Q: Which surface of the bacterial CRISPR-associated protein Csx16 does this nanobody cover?

Target: MATYFVTRHGGALDWAARHNVMIDRALSHLRIEEIRPGDVVIGILPVHLAAEICAKPARYIQIAMDLPEERRGIELSADDMERHHARLVEYRVERAR

Starting nanobody: QVQLVESGGGLVQAGGSLRLSCAASGRTSGIHQMGWFRQAPGKEREFVAVVFWADGSTDYAHSVKGRFTISRDNAKNTVYLQMNSLKPEDTAVYYCAVLLEEAPGDYYRYWGQGTQVTVSS

A model of the two together, with the target as the first chain:
């Protein structure tokens, strides 16, 4: 079992360290073929990738934040993530068809 | 492979100080950050302090801020944790950790064996 942290935000690695998120590997984008049954993937991923993760079976944990519209796409610091109530939420996602 | 060796742990009275060190050896190119985590008996491992290799900036867990100071020696790939005003709740195994960038955007975390810190009342 390995824990992957997938993010394009430079401050997310800082935030993860601050919040005791135990990461074996961090990636700027997911390589789904490397995910094995029982792995944990933490990130903000499109629903189809979350479904592929869950189908391995592996666990998908989303970084949820309350971002105002004007801050979308802006590089976030760990302090910004705290300010926007960053938290971890696990989802089980299945493709219906 | 990178290897991390911690030292400096021990038994100390409350209010005392200890200095931990951790040297990285072997495959050490690509250090993004190095730091310390700790694990008390029956508890989960928790973040303590980190230094970021690019600019030397630091961050701390709220519970140790103002009492602990992380520093580095770039030439030796070594980090230090100066622990002052120690409290019994600081008793834990302290683990050195490094996050290595092994390819662009591809980071791996490695851990030391840990060093015991015991703070008596």
């Amino acid at each position: 079992m390995a824990t992957y942290f997938v993010t394009r935000h430079g401050g997310a690695l800082d935030w993860a360290a601050r919040h005791n998120v135990m990461i074996d590997r961090a990636l700027s984008h997911l390589r789904i073929e490397e995910i094995r049954p029982g792995d944990v993937v933490i990130g903000i991923l499109p629903v189809h990738l979350a479904a592929e993760i869950c189908a391995k079976p592996a666990r998908y944990i989303q970084i949820a934040m309350d971002l105002p519209e004007e801050r979308r796409g802006i590089e976030l610091s760990a302090d910004d993530m705290e300010r926007h109530h960053a938290r971890l939420v696990e989802y089980r996602v299945e493709r219906a068809r | 492979q990178v290897q991390l060796v911690e030292s400096g742990g021990g038994l100390v009275q409350a209010g005392g100080s200890l200095r931990l060190s951790c040297a990285a050896s072997g495959r050490t190119s690509g250090i993004h950050q190095m730091g310390w985590f700790r694990q008390a008996p029956g508890k989960e491992r928790e973040f303590v302090a980190v230094v970021f290799w690019a600019d030397g900036s630091t961050d701390y867990a709220h519970s140790v801020k103002g009492r602990f100071t992380i520093s580095r020696d770039n030439a030796k790939n070594t980090v230090y944790l100066q622990m002052n005003s120690l409290k019994p709740e600081d008793t834990a195994v302290y683990y050195c950790a490094v996050l290595l960038e092994e390819a662009p955007g591809d980071y791996y975390r490695y851990w030391g064996q840990g060093t015991q810190v015991t703070v008596s009342s």

A: It covers the target's helix from Leu13 to Arg18, the loop around Met22, and the strand from Arg25 to Leu27, which pairs with the binder's CDR3. Numbering is sequential along each chain. Every structure here, and every gain, loss or tie, is a computed estimate rather than a measurement.

Q: The first trial makes the replacements F52L, L99I and Y107A. Binder Phe52 touches target Asp14, Leu99 touches target Leu13, and Tyr107 lies against target Ala26, sharing a backbone hydrogen bond. What happens?

A: The variant is predicted to bind better and becomes the parent sequence, the running best. Ala107 keeps the backbone bond, while Leu52 and Ile99 make no lasting contact. A smaller side chain may ease strand pairing, but no replacement is isolated.

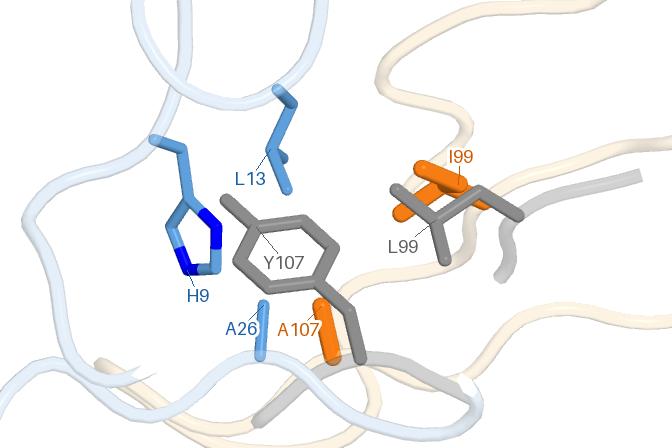
Y107A and L99I near target His9, Leu13 and Ala26, with old side chains gray, new ones orange and target residues blue. Only one of the repeated predictions is pictured each time, with dashes for its possible hydrogen bonds; the discussion ignores those that don't recur across predictions.

Q: Binder Ala107 holds target Ala26 through its backbone alone. What does A107I do?

A: It is predicted to diminish binding sharply, leaving no reliable pose. Isoleucine generally suits strands, so crowding by its branched side chain is a plausible cause.

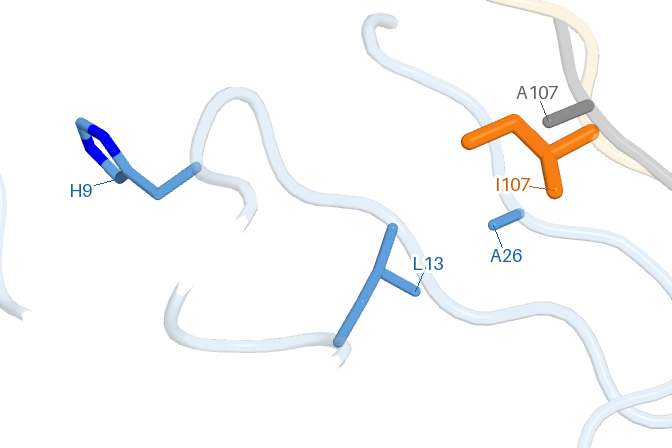
A107I near target His9, Leu13 and Ala26.

Q: And A107T, at that same backbone contact?

A: This too is predicted to bind far worse, with no dependable placement. Both residues branch right beside the backbone. That may matter more than size, since tyrosine fits in the starting design.

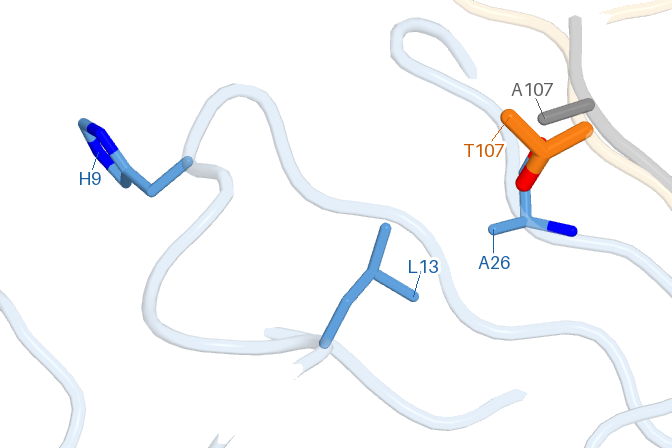
A107T near target His9, Leu13 and Ala26.

Q: What about A107K, Y108F and R109K? Binder Ala107 and Arg109 pair with the backbone of target Ala26 and Asp24, while Tyr108 rests on target Arg25 and hydrogen-bonds to it.

A: Predicted binding is greatly diminished, and the pose is uncertain. Phenylalanine lacks tyrosine's hydroxyl, but any of the three could disturb the strand.

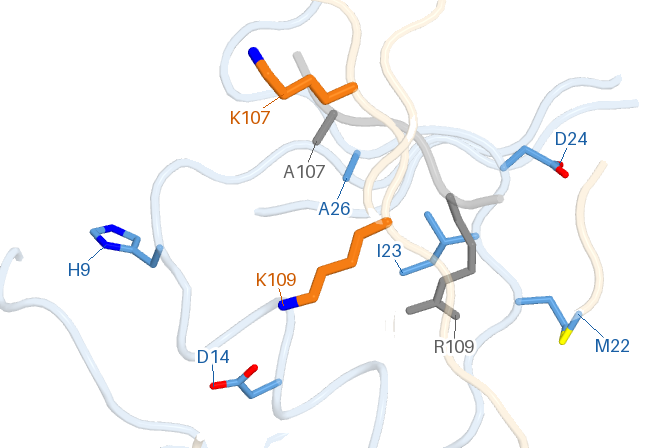
A107K and R109K near target Asp24 and Ala26.

Q: Binder His32 touches target Leu13, whereas Ile99 and Glu101 have no steady partner. How do H32L, I99N and E101R fare?

A: The variant is predicted to bind much worse and has no convincing pose. Changes in polarity and charge might reshape the loops, though the contacts single out no cause.

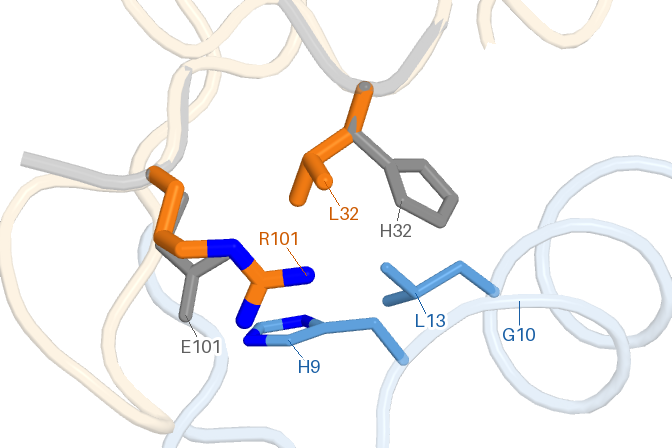
H32L and E101R, overlaid on the parent pose, near target His9, Gly10 and Leu13.

Q: Next come I99L, G105D and R109Q. Binder Ile99 lacks a steady contact, while Gly105 and Arg109 bond to the backbone of target Ser28 and Asp24.

A: Together they are predicted to diminish binding severely, with no trustworthy pose. Both ends of the paired stretch change, and losing glycine's flexibility or arginine's charge could matter.

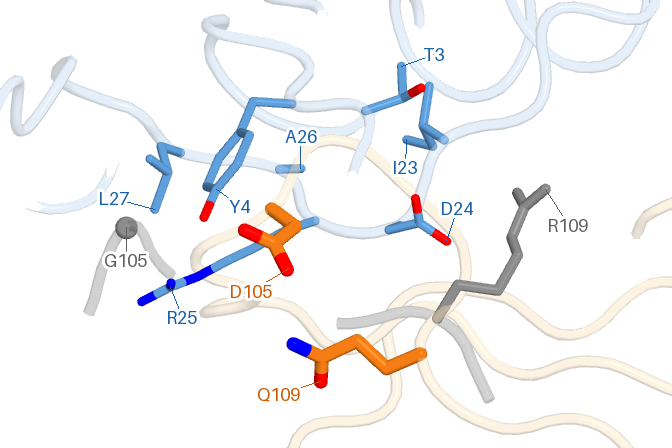
G105D and R109Q, overlaid on the parent pose, along target Ile23 to Leu27.

Q: What of A107L, Y108F and R109W, where the binder meets target Ala26, Arg25 and Asp24, respectively?

A: The design is predicted to bind far worse and finds no clear position. The added bulk may obstruct the close approach that backbone pairing requires.

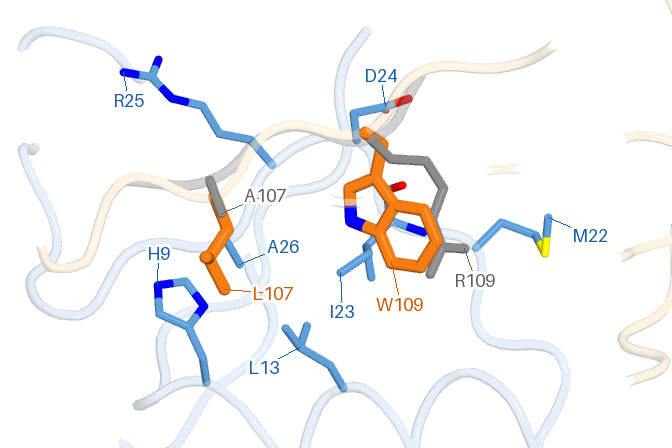
R109W and A107L, overlaid on the parent pose, near target Met22 to Ala26.

Q: And Y108K alone, replacing the binder tyrosine that touches and hydrogen-bonds to target Arg25?

A: Predicted binding is about the same, so the parent sequence stays. Lysine still lies against Arg25 despite their like charges. Its hydrocarbon stem apparently suffices, and the hydrogen bond seems dispensable.

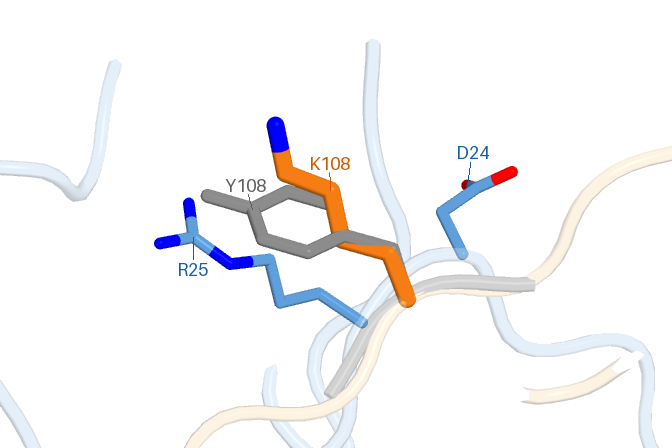
Y108K beside target Asp24 and Arg25.

Q: How about H32S, V50Y and R109F? Binder His32 touches target Leu13, Val50 grazes target Asp14, and Arg109 pairs with target Asp24.

A: They are predicted to diminish binding markedly, and no pose is reliable. Both the helix and strand contacts could suffer, so the cause stays open.

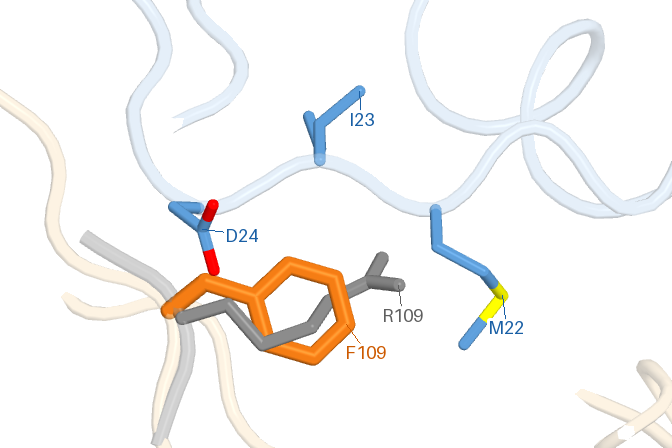
R109F, overlaid on the parent pose, near target Met22, Ile23 and Asp24.

Q: Binder Asp106 forms salt bridges with target Arg25 and Arg31 and touches Leu27. What if D106E joins G105S and R109L, at the backbone bonds to target Ser28 and Asp24?

A: The variant is predicted to bind much worse, without a settled pose. Glutamate keeps the charge, but its extra length may fit poorly between the arginines. The other replacements could equally be responsible.

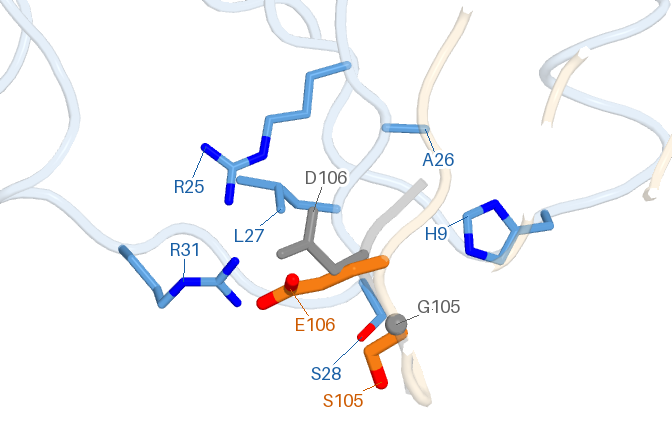
D106E and G105S, overlaid on the parent pose, near target Arg25, Ser28 and Arg31.

Q: Binder Leu52, in CDR2, has no steady contact. What does L52G do?

A: Predicted binding is essentially unchanged, and the replacement is not kept. Gly52 makes no steady contact either, though binder Gln33 gains a hydrogen bond to target Asp14. The leucine side chain seems unnecessary.

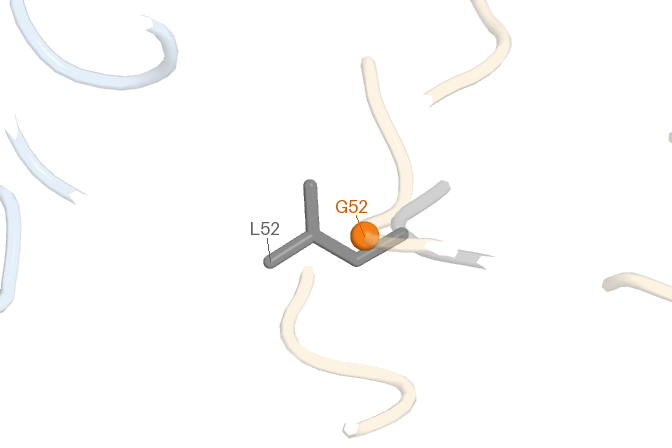
L52G, with no target residue close enough to show.

Q: What about G105L, D106F and A107L? The old residues supply backbone bonds to target Ser28 and Ala26 and salt bridges to target Arg25 and Arg31.

A: These are predicted to diminish binding steeply, leaving the pose unresolved. Phenylalanine cannot form salt bridges, and three larger hydrophobic groups probably crowd the strand.

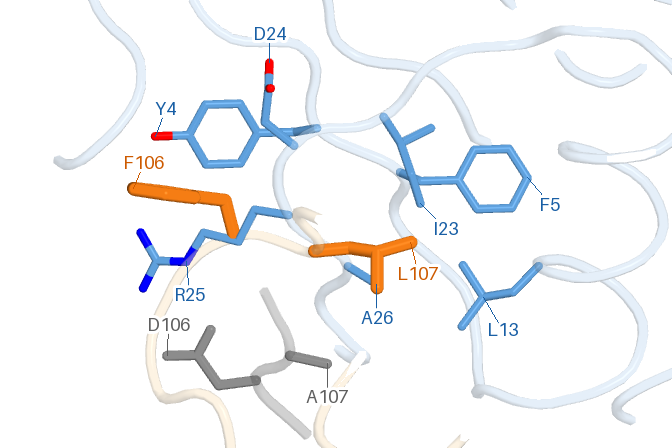
A107L and D106F, overlaid on the parent pose, near target Ile23 to Ala26.

Q: Now L52G comes with S57R and Y108W. Binder Leu52 and Ser57 lack steady partners, and Tyr108 touches and hydrogen-bonds to target Arg25.

A: The combination is predicted to boost binding and becomes the parent sequence. Trp108 lies against Arg25, Arg57 brushes target Ser77, and binder Gln33 again bonds to target Asp14. Since L52G alone is neutral, the gain probably involves arginine's reach, tryptophan's broad ring, or both.

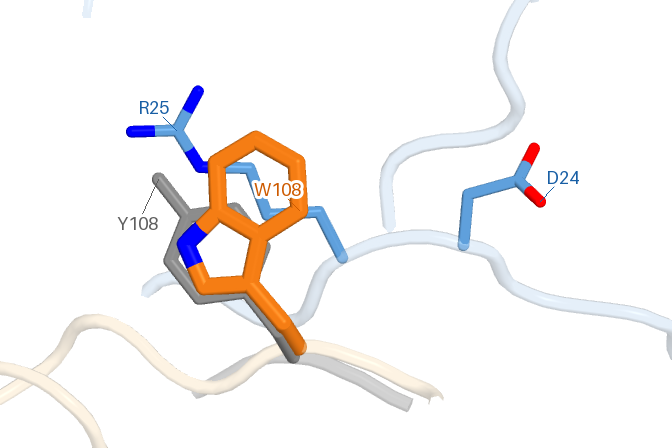
Y108W beside target Asp24 and Arg25.

Q: What follows from A54G, D59Y and W108K? Binder Ala54 has no steady contact, Asp59 touches target Arg18 and forms a salt bridge with it, and Trp108 rests on target Arg25.

A: This variant is predicted to bind better and takes over as the parent sequence. Tyr59 touches target Asp14, Arg18 and Ala78, and Lys108 stays on Arg25. Binder Gln33 adds a bond to target Leu13's backbone and Val50 meets target Ala17, although Asp55 nears the like-charged target Asp14. Broader packing may outweigh the lost salt bridge, but the replacements share the credit.

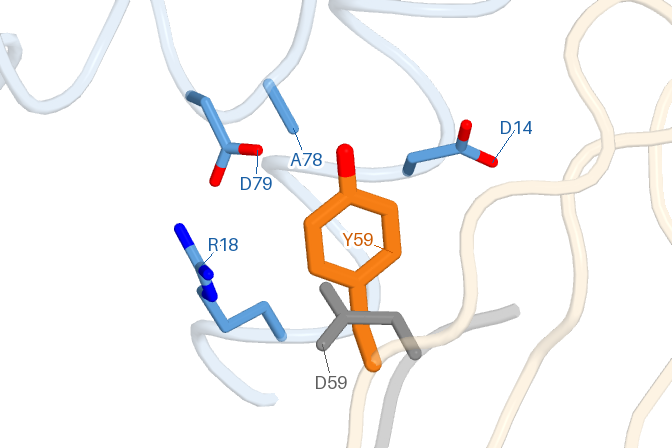
D59Y among target Asp14, Arg18, Ala78 and Asp79.

Q: And Q33M, A107Y and R109Q? Binder Gln33 hydrogen-bonds to target Leu13 and Asp14, Ala107 pairs with target Ala26, and Arg109 bonds to the backbone of target Ile23 and Asp24.

A: Predicted binding is far worse, with no credible pose. Methionine cannot reproduce glutamine's hydrogen bonds, and the strand changes may add to the loss.

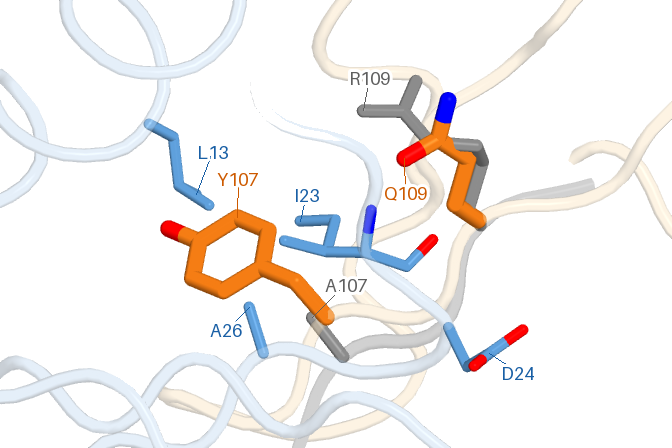
A107Y and R109Q near target Leu13, Ile23, Asp24 and Ala26.

Q: How do Y59N, K108T and R109K fare? Binder Tyr59 touches target Asp14, Arg18 and Ala78, Lys108 touches target Arg25, and Arg109 holds target Ile23 and Asp24.

A: The result is predicted to bind much worse, and its placement is uncertain. Shorter side chains at 59 and 108 may sacrifice packing, and lysine may not substitute for arginine.

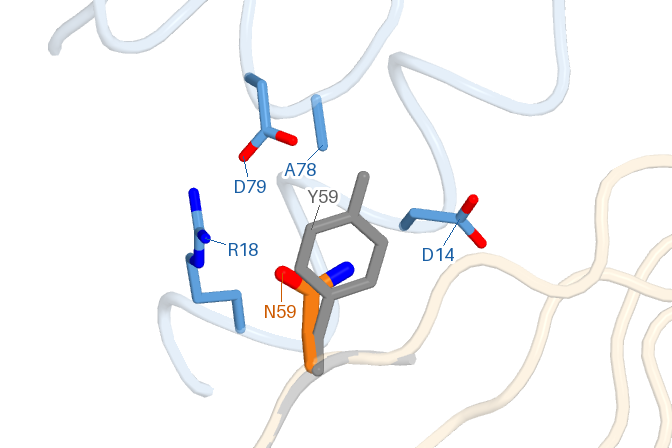
Y59N, overlaid on the parent pose, near target Asp14, Arg18, Ala78 and Asp79.

Q: What about Q33I, K108E and R109N? The old residues engage target Leu13 and Asp14, Arg25, and Ile23 and Asp24, respectively.

A: They are predicted to diminish binding heavily, and no firm pose emerges. Glutamate could complement Arg25, but isoleucine lacks glutamine's polar tip, and the binder loses positive charge near Asp24.

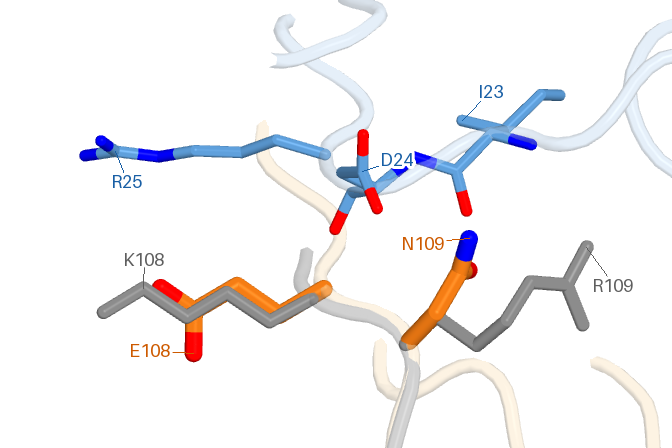
R109N and K108E, overlaid on the parent pose, near target Ile23, Asp24 and Arg25.

Q: Binder Arg57 only brushes target Ser77 and Asp79. What does R57S do?

A: It is predicted to bind far worse. Ser57 makes no steady contact, binder Gln33 loses its bond to target Leu13, and binder Arg109 stops packing against target Asp24. Arginine's attraction to Asp79 may steady the whole interface more than its light contact suggests.

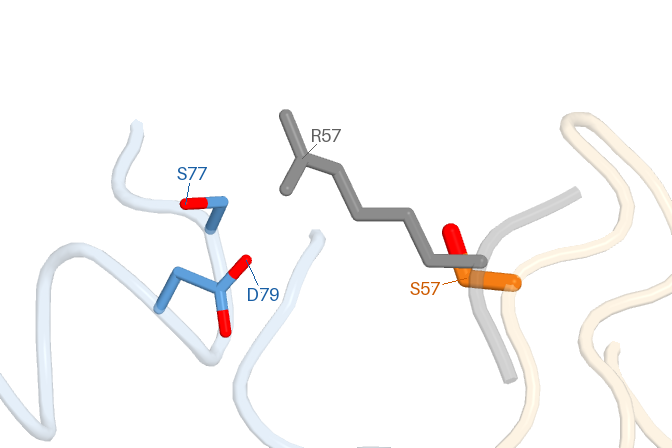
R57S near target Ser77 and Asp79.

Q: Binder Met34, in CDR1, has no steady target contact. What about M34S?

A: It is predicted to boost binding and is carried forward. Ser34 has no steady partner either, but binder Trp53 now touches target Gly10 and Leu13 and makes a backbone hydrogen bond to Asp14. Binder Val50 loses target Ala17, and Arg109 loses its bond to target Ile23. Residue 34 usually points into the nanobody's core, so shrinking it may let the loops shift.

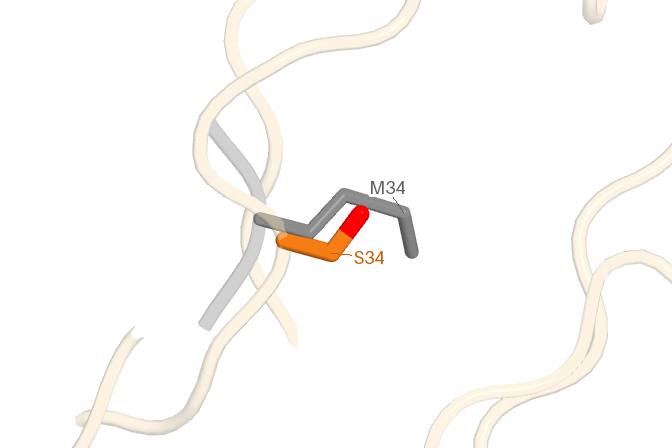
M34S, with no target residue close enough to show.

Q: Which design is best overall?

A: That M34S variant, which is predicted to bind far better than the start, with a confidently modelled interface. It carries M34S, F52G, A54G, S57R, D59Y, L99I, Y107A and Y108K.

Final sequence: QVQLVESGGGLVQAGGSLRLSCAASGRTSGIHQSGWFRQAPGKEREFVAVVGWGDGRTYYAHSVKGRFTISRDNAKNTVYLQMNSLKPEDTAVYYCAVILEEAPGDAKRYWGQGTQVTVSS

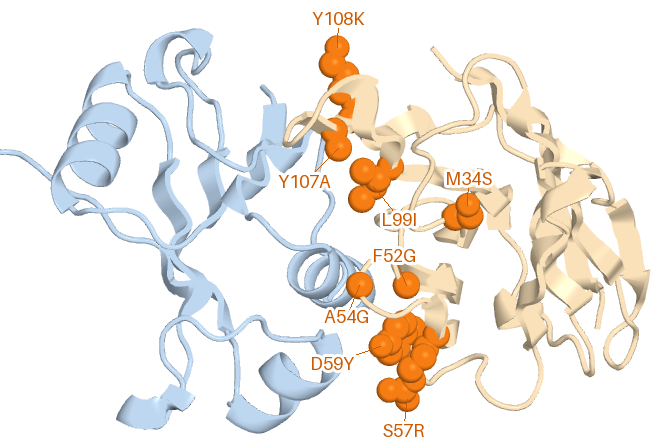
The final complex, with the target pale blue, the binder pale orange and the changed side chains as orange spheres.

Q: What does this target want from a binder?

A: The predictions favor a CDR3 whose Gly105, Ala107 and Arg109 pair with the backbone of target Ser28, Ala26 and Asp24, with acidic Asp106 bridging target Arg25 and Arg31. Binder position 108 accepts tyrosine, tryptophan or lysine against Arg25.

Along the target's helix, they favor polar Gln33 for hydrogen bonds to Leu13 and Asp14, and aromatic Phe47, Trp53 and Tyr59 for packing, with Ile99 touching Leu13. Binder Phe37 and Trp111 cover target Met22, positive Arg57 forms a salt bridge with target Asp79, and a small serine suits binder position 34.

The clearest things to avoid are isoleucine or threonine at binder position 107 and serine at 57. Every variant altering Gly105, Asp106 or Arg109 is also predicted to bind far worse, although those replacements always come with others.